# Minibinder design against a DUF4892 domain-containing protein

The target was a DUF4892 domain-containing protein from Alphaproteobacteria.

Target sequence: MGFLGQAALRLKGINQPNSNIARGGKCSLIAAAVAVILTGTLPAQAQMQTGGQSTGAPTRPMSTAMSTTGVTGAATGALSPAYIIGNDRGGYVSDRLRELSQLRASGQRIEIRGRICYSTCTMLLGLPQTCILPNTTFGFHGPSISGKPLAPDRFEHFSKVMAQDYPAPLRSWFMATGRTRITGLYRIKGSEIIRMGVRAC

Starting binder sequence: MKLTEYQKYFLNKYISKAKKGKLTEEALMILIAMAYFNPDARKIMKKLLSEENWKKFEKLREKHAPKFEFLKKQQ

The predicted pose of the binder on its target:
Amino acid sequence: MGFLGQAALRLKGINQPNSNIARGGKCSLIAAAVAVILTGTLPAQAQMQTGGQSTGAPTRPMSTAMSTTGVTGAATGALSPAYIIGNDRGGYVSDRLRELSQLRASGQRIEIRGRICYSTCTMLLGLPQTCILPNTTFGFHGPSISGKPLAPDRFEHFSKVMAQDYPAPLRSWFMATGRTRITGLYRIKGSEIIRMGVRAC
Amino acid sequence: MKLTEYQKYFLNKYISKAKKGKLTEEALMILIAMAYFNPDARKIMKKLLSEENWKKFEKLREKHAPKFEFLKKQQ
Repeated sequence: MGFLGQAALRLKGINQPNSNIARGGKCSLIAAAVAVILTGTLPAQAQMQTGGQSTGAPTRPMSTAMSTTGVTGAATGALSPAYIIGNDRGGYVSDRLRELSQLRASGQRIEIRGRICYSTCTMLLGLPQTCILPNTTFGFHGPSISGKPLAPDRFEHFSKVMAQDYPAPLRSWFMATGRTRITGLYRIKGSEIIRMGVRAC
Repeated sequence: MKLTEYQKYFLNKYISKAKKGKLTEEALMILIAMAYFNPDARKIMKKLLSEENWKKFEKLREKHAPKFEFLKKQQ
């Protein structure tokens, strides 16, 4: 059940804007570290997204986040009702990106309180207003379409999109390791993610 | 653990940038993470880099290794 490859089976309209090159660095040490390389051949498995469409879509994000219960602060969303995430098995990257954009703009607090947060749910870790519970299991795997491998450039692109706002050590780990599972997951407890600087609820 | 085809592809892509002196800090950190978590990746990098560049890379990996300690129990 869980992270279901079935969600990946319906990805005709992938809404990923297919851009987003990593920023240029200014670190000269990089050139010295890797002067010679082997020819790359591409891995056999990738998943772009998994699980059913479980957005937990905010039903009233705008009205709740903007016009709070009479408490005001010029730019505060801290007193608005939180958007509570329960068990979340992921879904389409494009849908999650839209949700993240709306949540980031509103500043609505986000609380991840389920037992699991898998796949595209983990993208919520990139918002500064997100808090998590230490016992929640966060599950990571690489992007795919319907459980099938992506072309290498698309796999790299969507991996970067998923991980772009993770805490730095988690992002590097995801790009190196976490995305290498396609049908399975790498599981990390919320307590470990909190140790990287993500706020505890 | 063996490298996936995607990991092999990305090693090639990042090294191509490095030959031009344009590897980003982010890409370098990804390579460091690959070497930290995957002994086969580290072995391949050692074979492909000059001794001079390998020594520089290993110093960077040791410097940044503590950042990954929380994730050590991952495969």

All structures and binding outcomes described here were computed, not measured.

## 1. Gln7Ile

In the starting design, the first template, binder Gln7 of helix 1 hydrogen-bonded to the backbone of target Ala176 and packed against Thr180. Swapping it for isoleucine was predicted to weaken binding. The binder shifted, and Ile7 made no lasting contact, probably because a hydrocarbon side chain cannot replace that hydrogen bond.

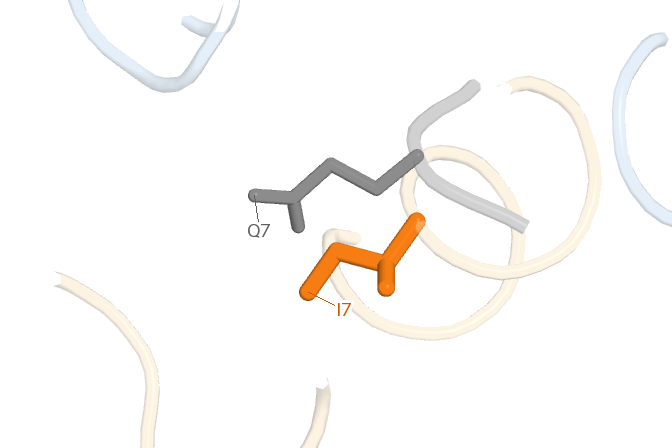
Gln7Ile, with the old side chain in gray overlaid on the new pose and the new one in orange; target residues, blue elsewhere, are too distant to appear. In every panel, a dashed line is a polar contact in that particular model; the text follows the consensus of the predictions, so the two can differ.

## 2. Glu25Gln

Binder Glu25, in helix 2, only grazed target Ile30. Predicted binding was essentially unchanged by the swap. In a different pose, Gln25 brushed target Gln16 and Asn18, suggesting that the charge had contributed little.

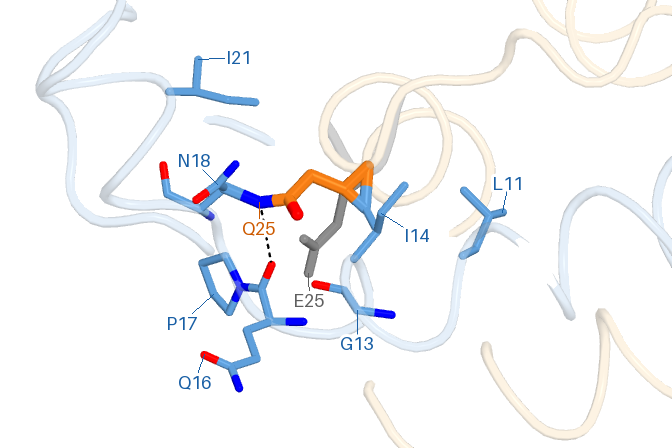
Glu25Gln, overlaid on the new pose, near target Ile14, Gln16 and Asn18.

## 3. Glu26Asp

Binder Glu26 formed a salt bridge with target Arg171. Shortening it neither strengthened nor weakened predicted binding. Asp26 kept the bridge as the pose adjusted, so either acid apparently served. The template remained the starting design.

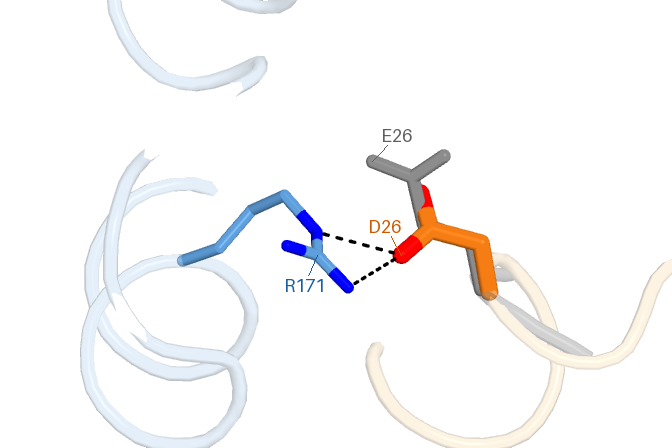
Glu26Asp, overlaid on the new pose, with target Arg171.

## 4. Glu5Met, Phe10Trp, Phe70Tyr

Binder Phe10 lay against target Phe155, Glu156 and Arg179, and Phe70 against Arg195; Glu5 had no steady partner. Together, the swaps were predicted to weaken binding. The pose changed, with Met5 still free and Tyr70 still on Arg195. Trp10 hydrogen-bonded to Glu156 but left Phe155 and Arg179, so its larger ring may have fitted poorly.

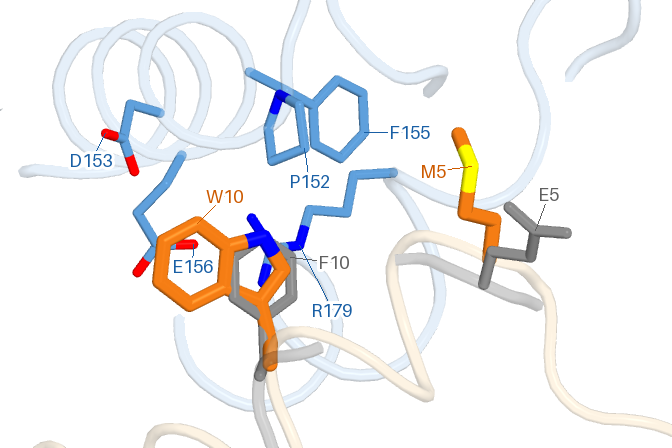
Phe10Trp and Glu5Met, overlaid on the new pose, with target Phe155, Glu156 and Arg179.

## 5. Met1Glu, Tyr6Asn, Ala33Asp, Phe57Thr

Binder Tyr6 hydrogen-bonded to the backbone of target Leu150 and packed on Pro152 and Phe155, while Ala33 rested on Ser172. Met1 and Phe57 made no steady contact. Predicted binding weakened sharply, and no reliable pose emerged. Losing the tyrosine ring or forcing a charge against the target helix could each have contributed.

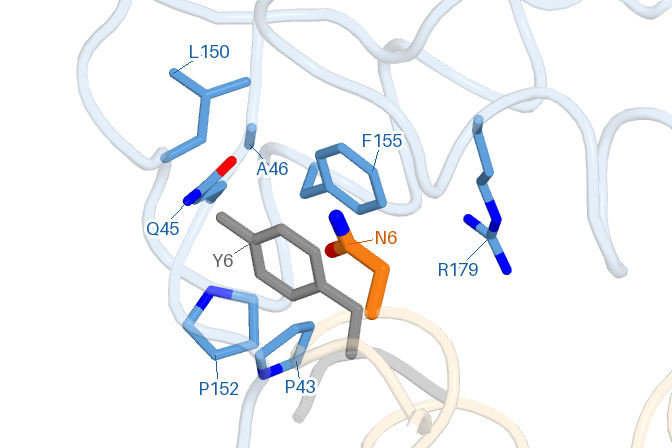
Tyr6Asn, superposed on the template's pose, with target Leu150, Pro152 and Phe155.

## 6. Leu11Ala, Lys13Arg, Thr24Ile, Glu26Asp

Binder Glu26 paired with target Arg171, Lys13 grazed Asp153, and Leu11 and Thr24 lacked steady partners. This set was predicted to weaken binding greatly, leaving the binder's placement uncertain. Because Glu26Asp alone had been tolerated, the other swaps were likelier causes, though the contacts did not explain the loss.

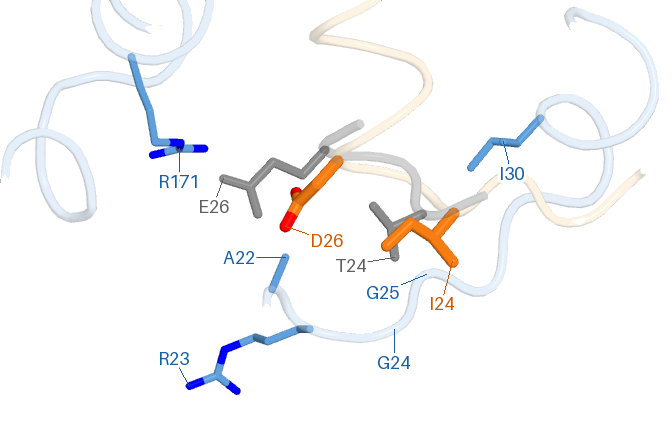
Glu26Asp and Thr24Ile, superposed on the template's pose, with target Arg171 and Ile30.

## 7. Leu28Ala, Phe37Leu, Leu48Glu, Phe70Pro

Binder Leu28, Phe37 and Phe70 packed on target Ile30, Trp173 and Arg195, respectively; Leu48 had no steady partner. The prediction was much weaker binding, without a dependable pose. Three contacting side chains shrank at once, and proline may also have disrupted binder helix 4.

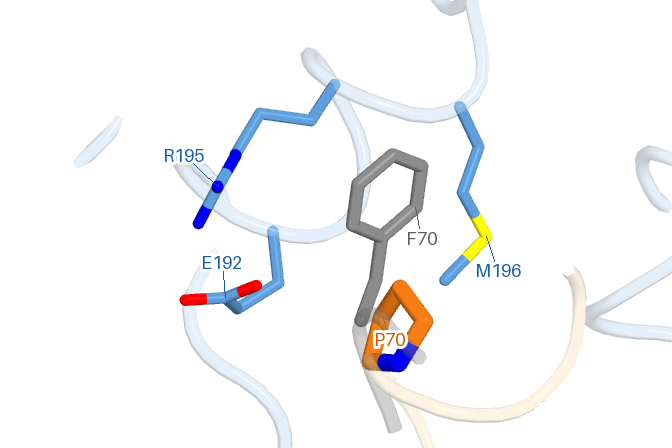
Phe70Pro, superposed on the template's pose, with target Glu192, Arg195 and Met196.

## 8. Lys8Ile, Leu28Ala, Leu48Glu, Phe70Ile

Of these binder residues, only Leu28 and Phe70 held the target, at Ile30 and Arg195. The combination weakened predicted binding. Ile70 reached target Glu192, Arg195 and Met196 in a shifted pose, but Ile8, Ala28 and Glu48 made no stable contacts. Lost packing at position 28, or a charge in binder helix 3, may have outweighed any gain.

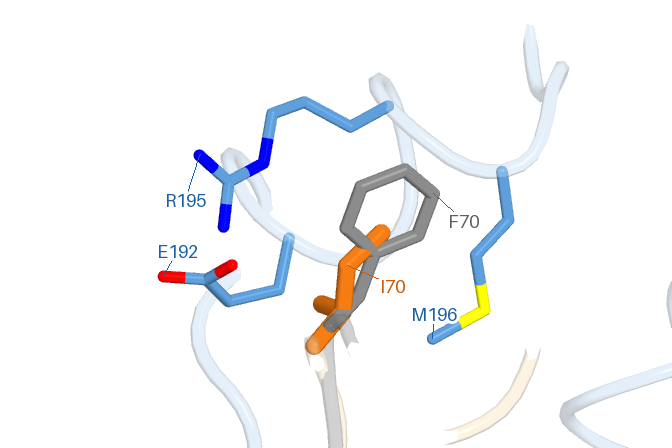
Phe70Ile with target Glu192, Arg195 and Met196.

## 9. Ala18Leu, Leu23Val, Glu25Gln, Phe70Ile

Binder Leu23 packed on target Ile30, which Glu25 grazed; Phe70 lay on Arg195, and Ala18 was unengaged. These swaps were predicted to strengthen binding, and the variant became the template. The pose shifted, and only Ile70 among the four touched the target steadily, at Arg195 and Met196. That added hydrophobic contact may have helped, but Phe70Ile had also appeared in step 8 and was never tested alone.

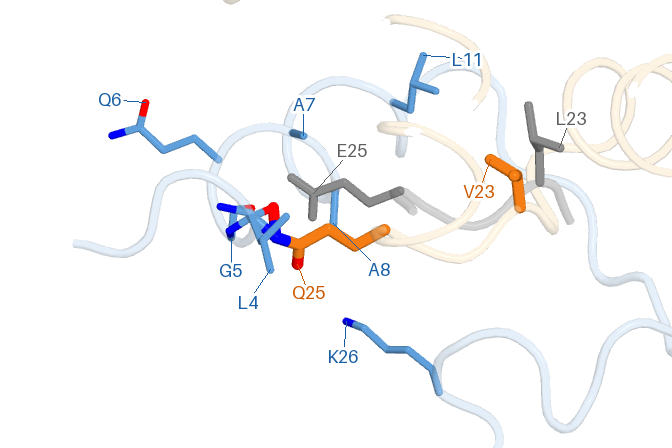
Glu25Gln and Leu23Val near target Ala7, Ala8 and Leu11.

## 10. Thr4Ile, Ala33Val, Phe37Tyr, Lys67Phe

Binder Thr4, Ala33 and Phe37 met target Thr180, Ser172 and Trp173, respectively, and Lys67 skimmed Pro169. Predicted binding fell steeply, and no trustworthy pose was found. All four side chains grew, so crowding against the target was a plausible cause.

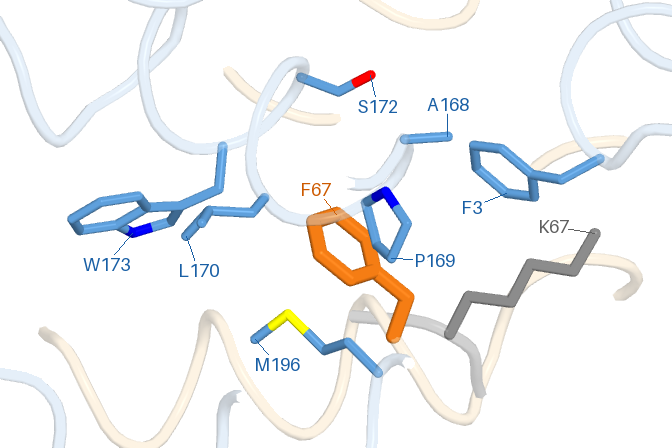
Lys67Phe, superposed on the template's pose, with target Ala168, Pro169 and Ser172.

## 11. Gln74Tyr

Binder Gln74, in the C-terminal loop, rested on target Trp173. This single swap was predicted to strengthen binding and was carried forward. Tyr74 packed against target Trp173, Tyr186, Ile188 and Glu192, hydrogen-bonding to Glu192 and, through the backbone, to Trp173. A ring with a polar tip probably suited this partly hydrophobic, partly charged patch. As the pose shifted, binder Asn53, Leu71 and Lys73 also gained contacts with target Leu11, Pro169 and Glu192, respectively.

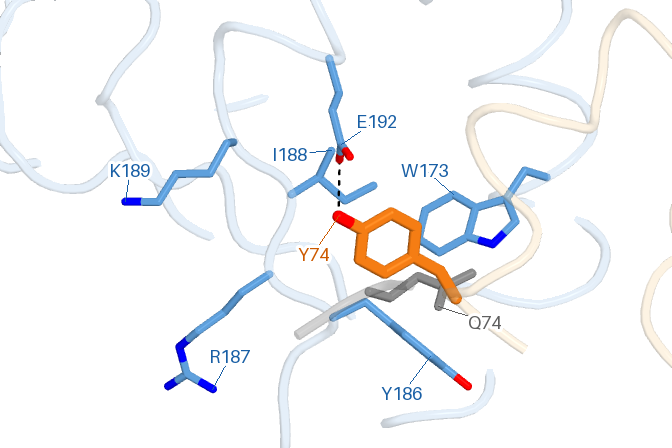
Gln74Tyr with target Trp173, Tyr186, Ile188 and Glu192.

## 12. Lys8Val, Leu18Tyr, His64Ile

Binder Leu18 now packed on target Leu9 and Leu11, whereas Lys8 and His64 had no steady partners. The swaps left predicted binding about the same and were not retained. None of the new residues engaged the target, and binder Asn53 lost target Leu11, suggesting that these particular contacts were dispensable.

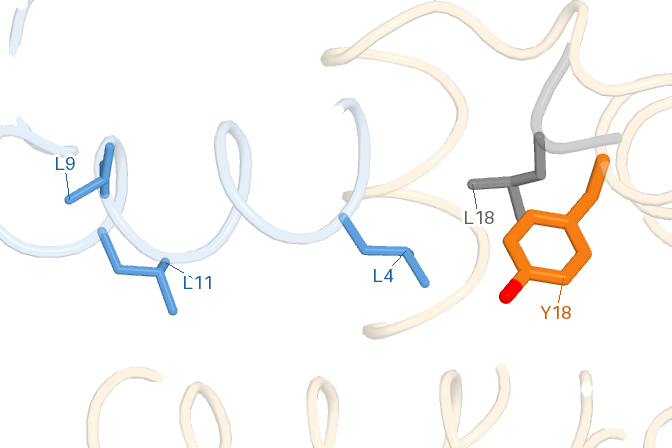
Leu18Tyr with target Leu4, Leu9 and Leu11.

## 13. Leu18Trp, Leu49Arg, Lys67Trp

Binder Leu18 touched target Leu9 and Leu11, Leu49 also met Leu11, and Lys67 grazed Pro169. Weaker binding was predicted. Trp67 packed on target Ala168 and Pro169, and binder Tyr9 and Glu26 gained polar contacts, but Trp18, Arg49 and Asn53 lost the target. Since step 12 had tolerated similar losses at 18 and 53, the charge at 49 was a reasonable suspect.

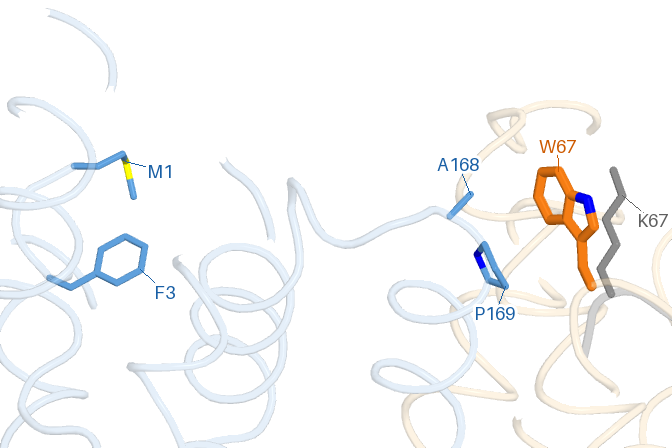
Lys67Trp with target Phe3, Ala168 and Pro169.

## 14. Met29Tyr, Leu49Asn, Phe68Ser, Ile70Gln

Binder Phe68 covered target Pro169 and Ser172, Ile70 covered Glu192, Arg195 and Met196, Leu49 touched Leu11, and Met29 brushed Ser172. The set was predicted to weaken binding severely. In a different pose, Tyr29 was free, while Asn49 and Ser68 made only glancing contacts. Gln70 hydrogen-bonded to target Arg195 and the Glu192 backbone, which apparently could not offset the lost hydrophobic packing.

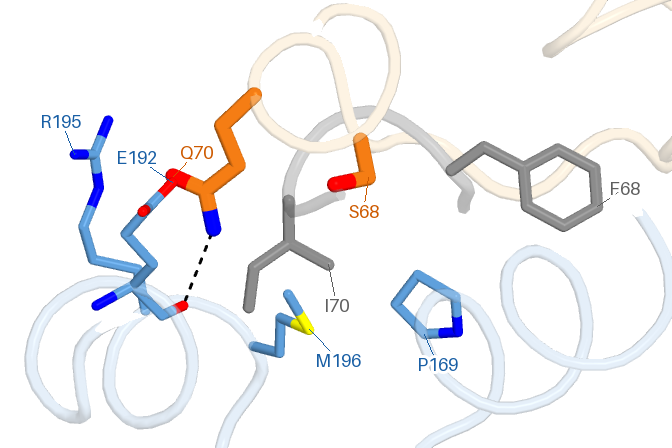
Ile70Gln and Phe68Ser, overlaid on the new pose, with target Pro169, Glu192, Arg195 and Met196.

## 15. Ile30Val, Asn53Leu, Lys56Glu

Binder Ile30 packed on target Met175 and Asn53 on Leu11; Lys56 made no steady contact. Predicted binding strengthened, making this variant the template. Val30 kept Met175, Leu53 spanned target Ala7 and Leu11, and Glu56 lightly touched Ala8, Leu11 and Lys12. Binder Tyr6 also gained target Pro149. Leucine plausibly suited the nonpolar helix face, and glutamate the nearby lysine, although no swap was isolated.

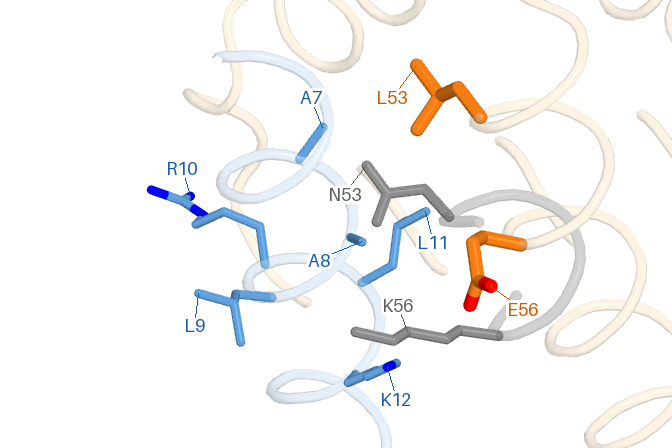
Asn53Leu and Lys56Glu with target Ala7, Ala8, Leu11 and Lys12.

## 16. Tyr9Phe, Glu26Lys, Leu60Pro, Leu71Tyr

Binder Tyr9 packed on target Pro152, Glu26 paired with Arg171, and Leu60 met Leu11 and Asn15. Leu71 nestled among target Pro169, Leu170, Trp173 and Met196. Far weaker binding was predicted, with no credible pose. Possible causes included repulsion from Arg171, a proline within helix 4, and excess bulk at 71.

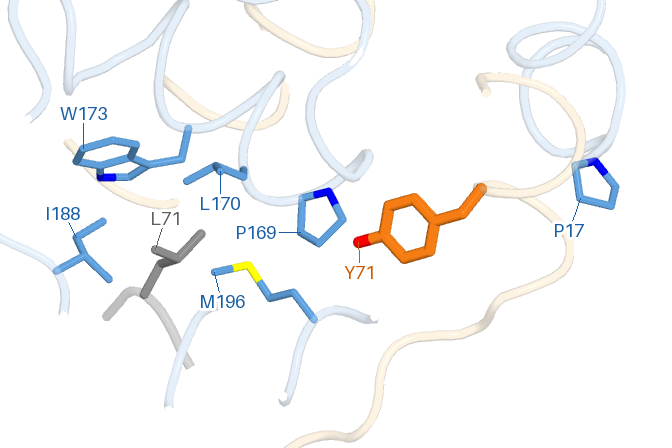
Leu71Tyr, superposed on the template's pose, with target Pro169, Leu170, Trp173 and Met196.

## 17. Val23Ile, Leu28Ala, Leu71Phe

Binder Val23 grazed target Arg10, Leu28 packed on Leu11 and Ile14, and Leu71 occupied the pocket beside Trp173. The swaps were predicted to weaken binding and were dropped. Ile23 and Ala28 made no steady contact, while Phe71 kept the pocket and added target Ile188. Binder Tyr74 gained Arg187 but lost Trp173, and Ile70 lost Arg195. The larger ring may have displaced its neighbors, compounding the loss at 28.

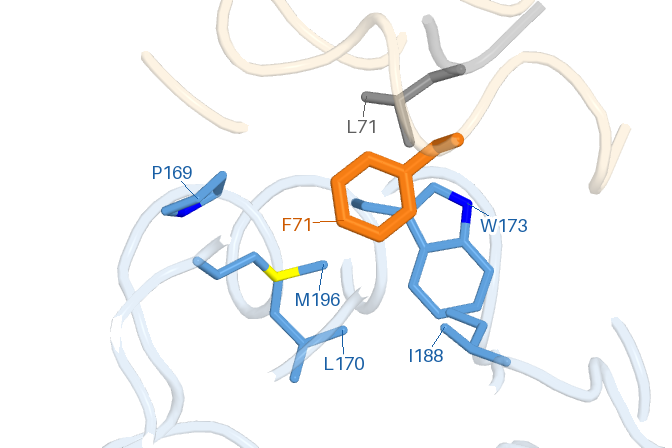
Leu71Phe with target Leu170, Trp173, Ile188 and Met196.

## The final design and what the predictions favored

The best design came from step 15 and carried Ala18Leu, Leu23Val, Glu25Gln, Ile30Val, Asn53Leu, Lys56Glu, Phe70Ile and Gln74Tyr. It was predicted to bind far more strongly than the starting design, with a confidently modelled interface.

Final binder sequence: MKLTEYQKYFLNKYISKLKKGKVTQEALMVLIAMAYFNPDARKIMKKLLSEELWKEFEKLREKHAPKFEILKKYQ

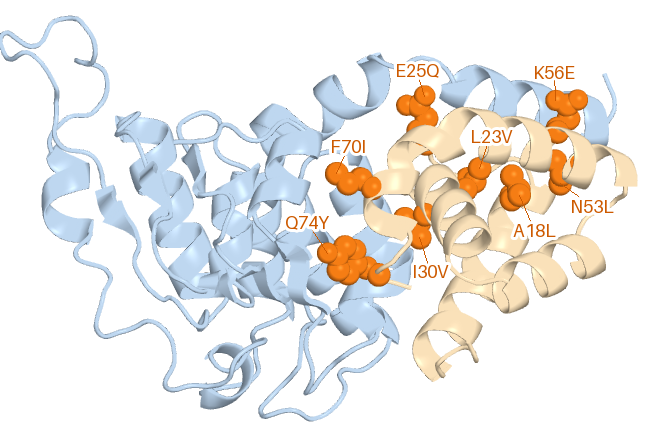
The final complex, with the target pale blue, the binder pale orange and side chains that differ from the start as orange spheres.

The predictions favored hydrophobic packing around target Pro169, Trp173 and Met196, supplied by binder Phe37, Phe68, Ile70 and Leu71, with Tyr74 adding both a ring and hydrogen bonds. Small Ala33 and aliphatic Val30 and Met34 lined the same target helix. Binder Tyr6, Tyr9 and Phe10 presented rings to the patch around target Pro152 and Phe155, while binder leucines 28, 53 and 60 covered target Leu11. The favored polar pairings were binder Gln7 with the target Ala176 backbone, an acid at 26 with Arg171, Tyr14 with Glu156, and Lys73 with Glu192.

The clearest single change to avoid was replacing the hydrogen-bonding Gln7 with isoleucine. Combined swaps also argued, less directly, against helix prolines, a positive charge at 26, alanine at 28, larger residues at 10, 33 or 71, and polar replacements at 6, 49, 68 or 70.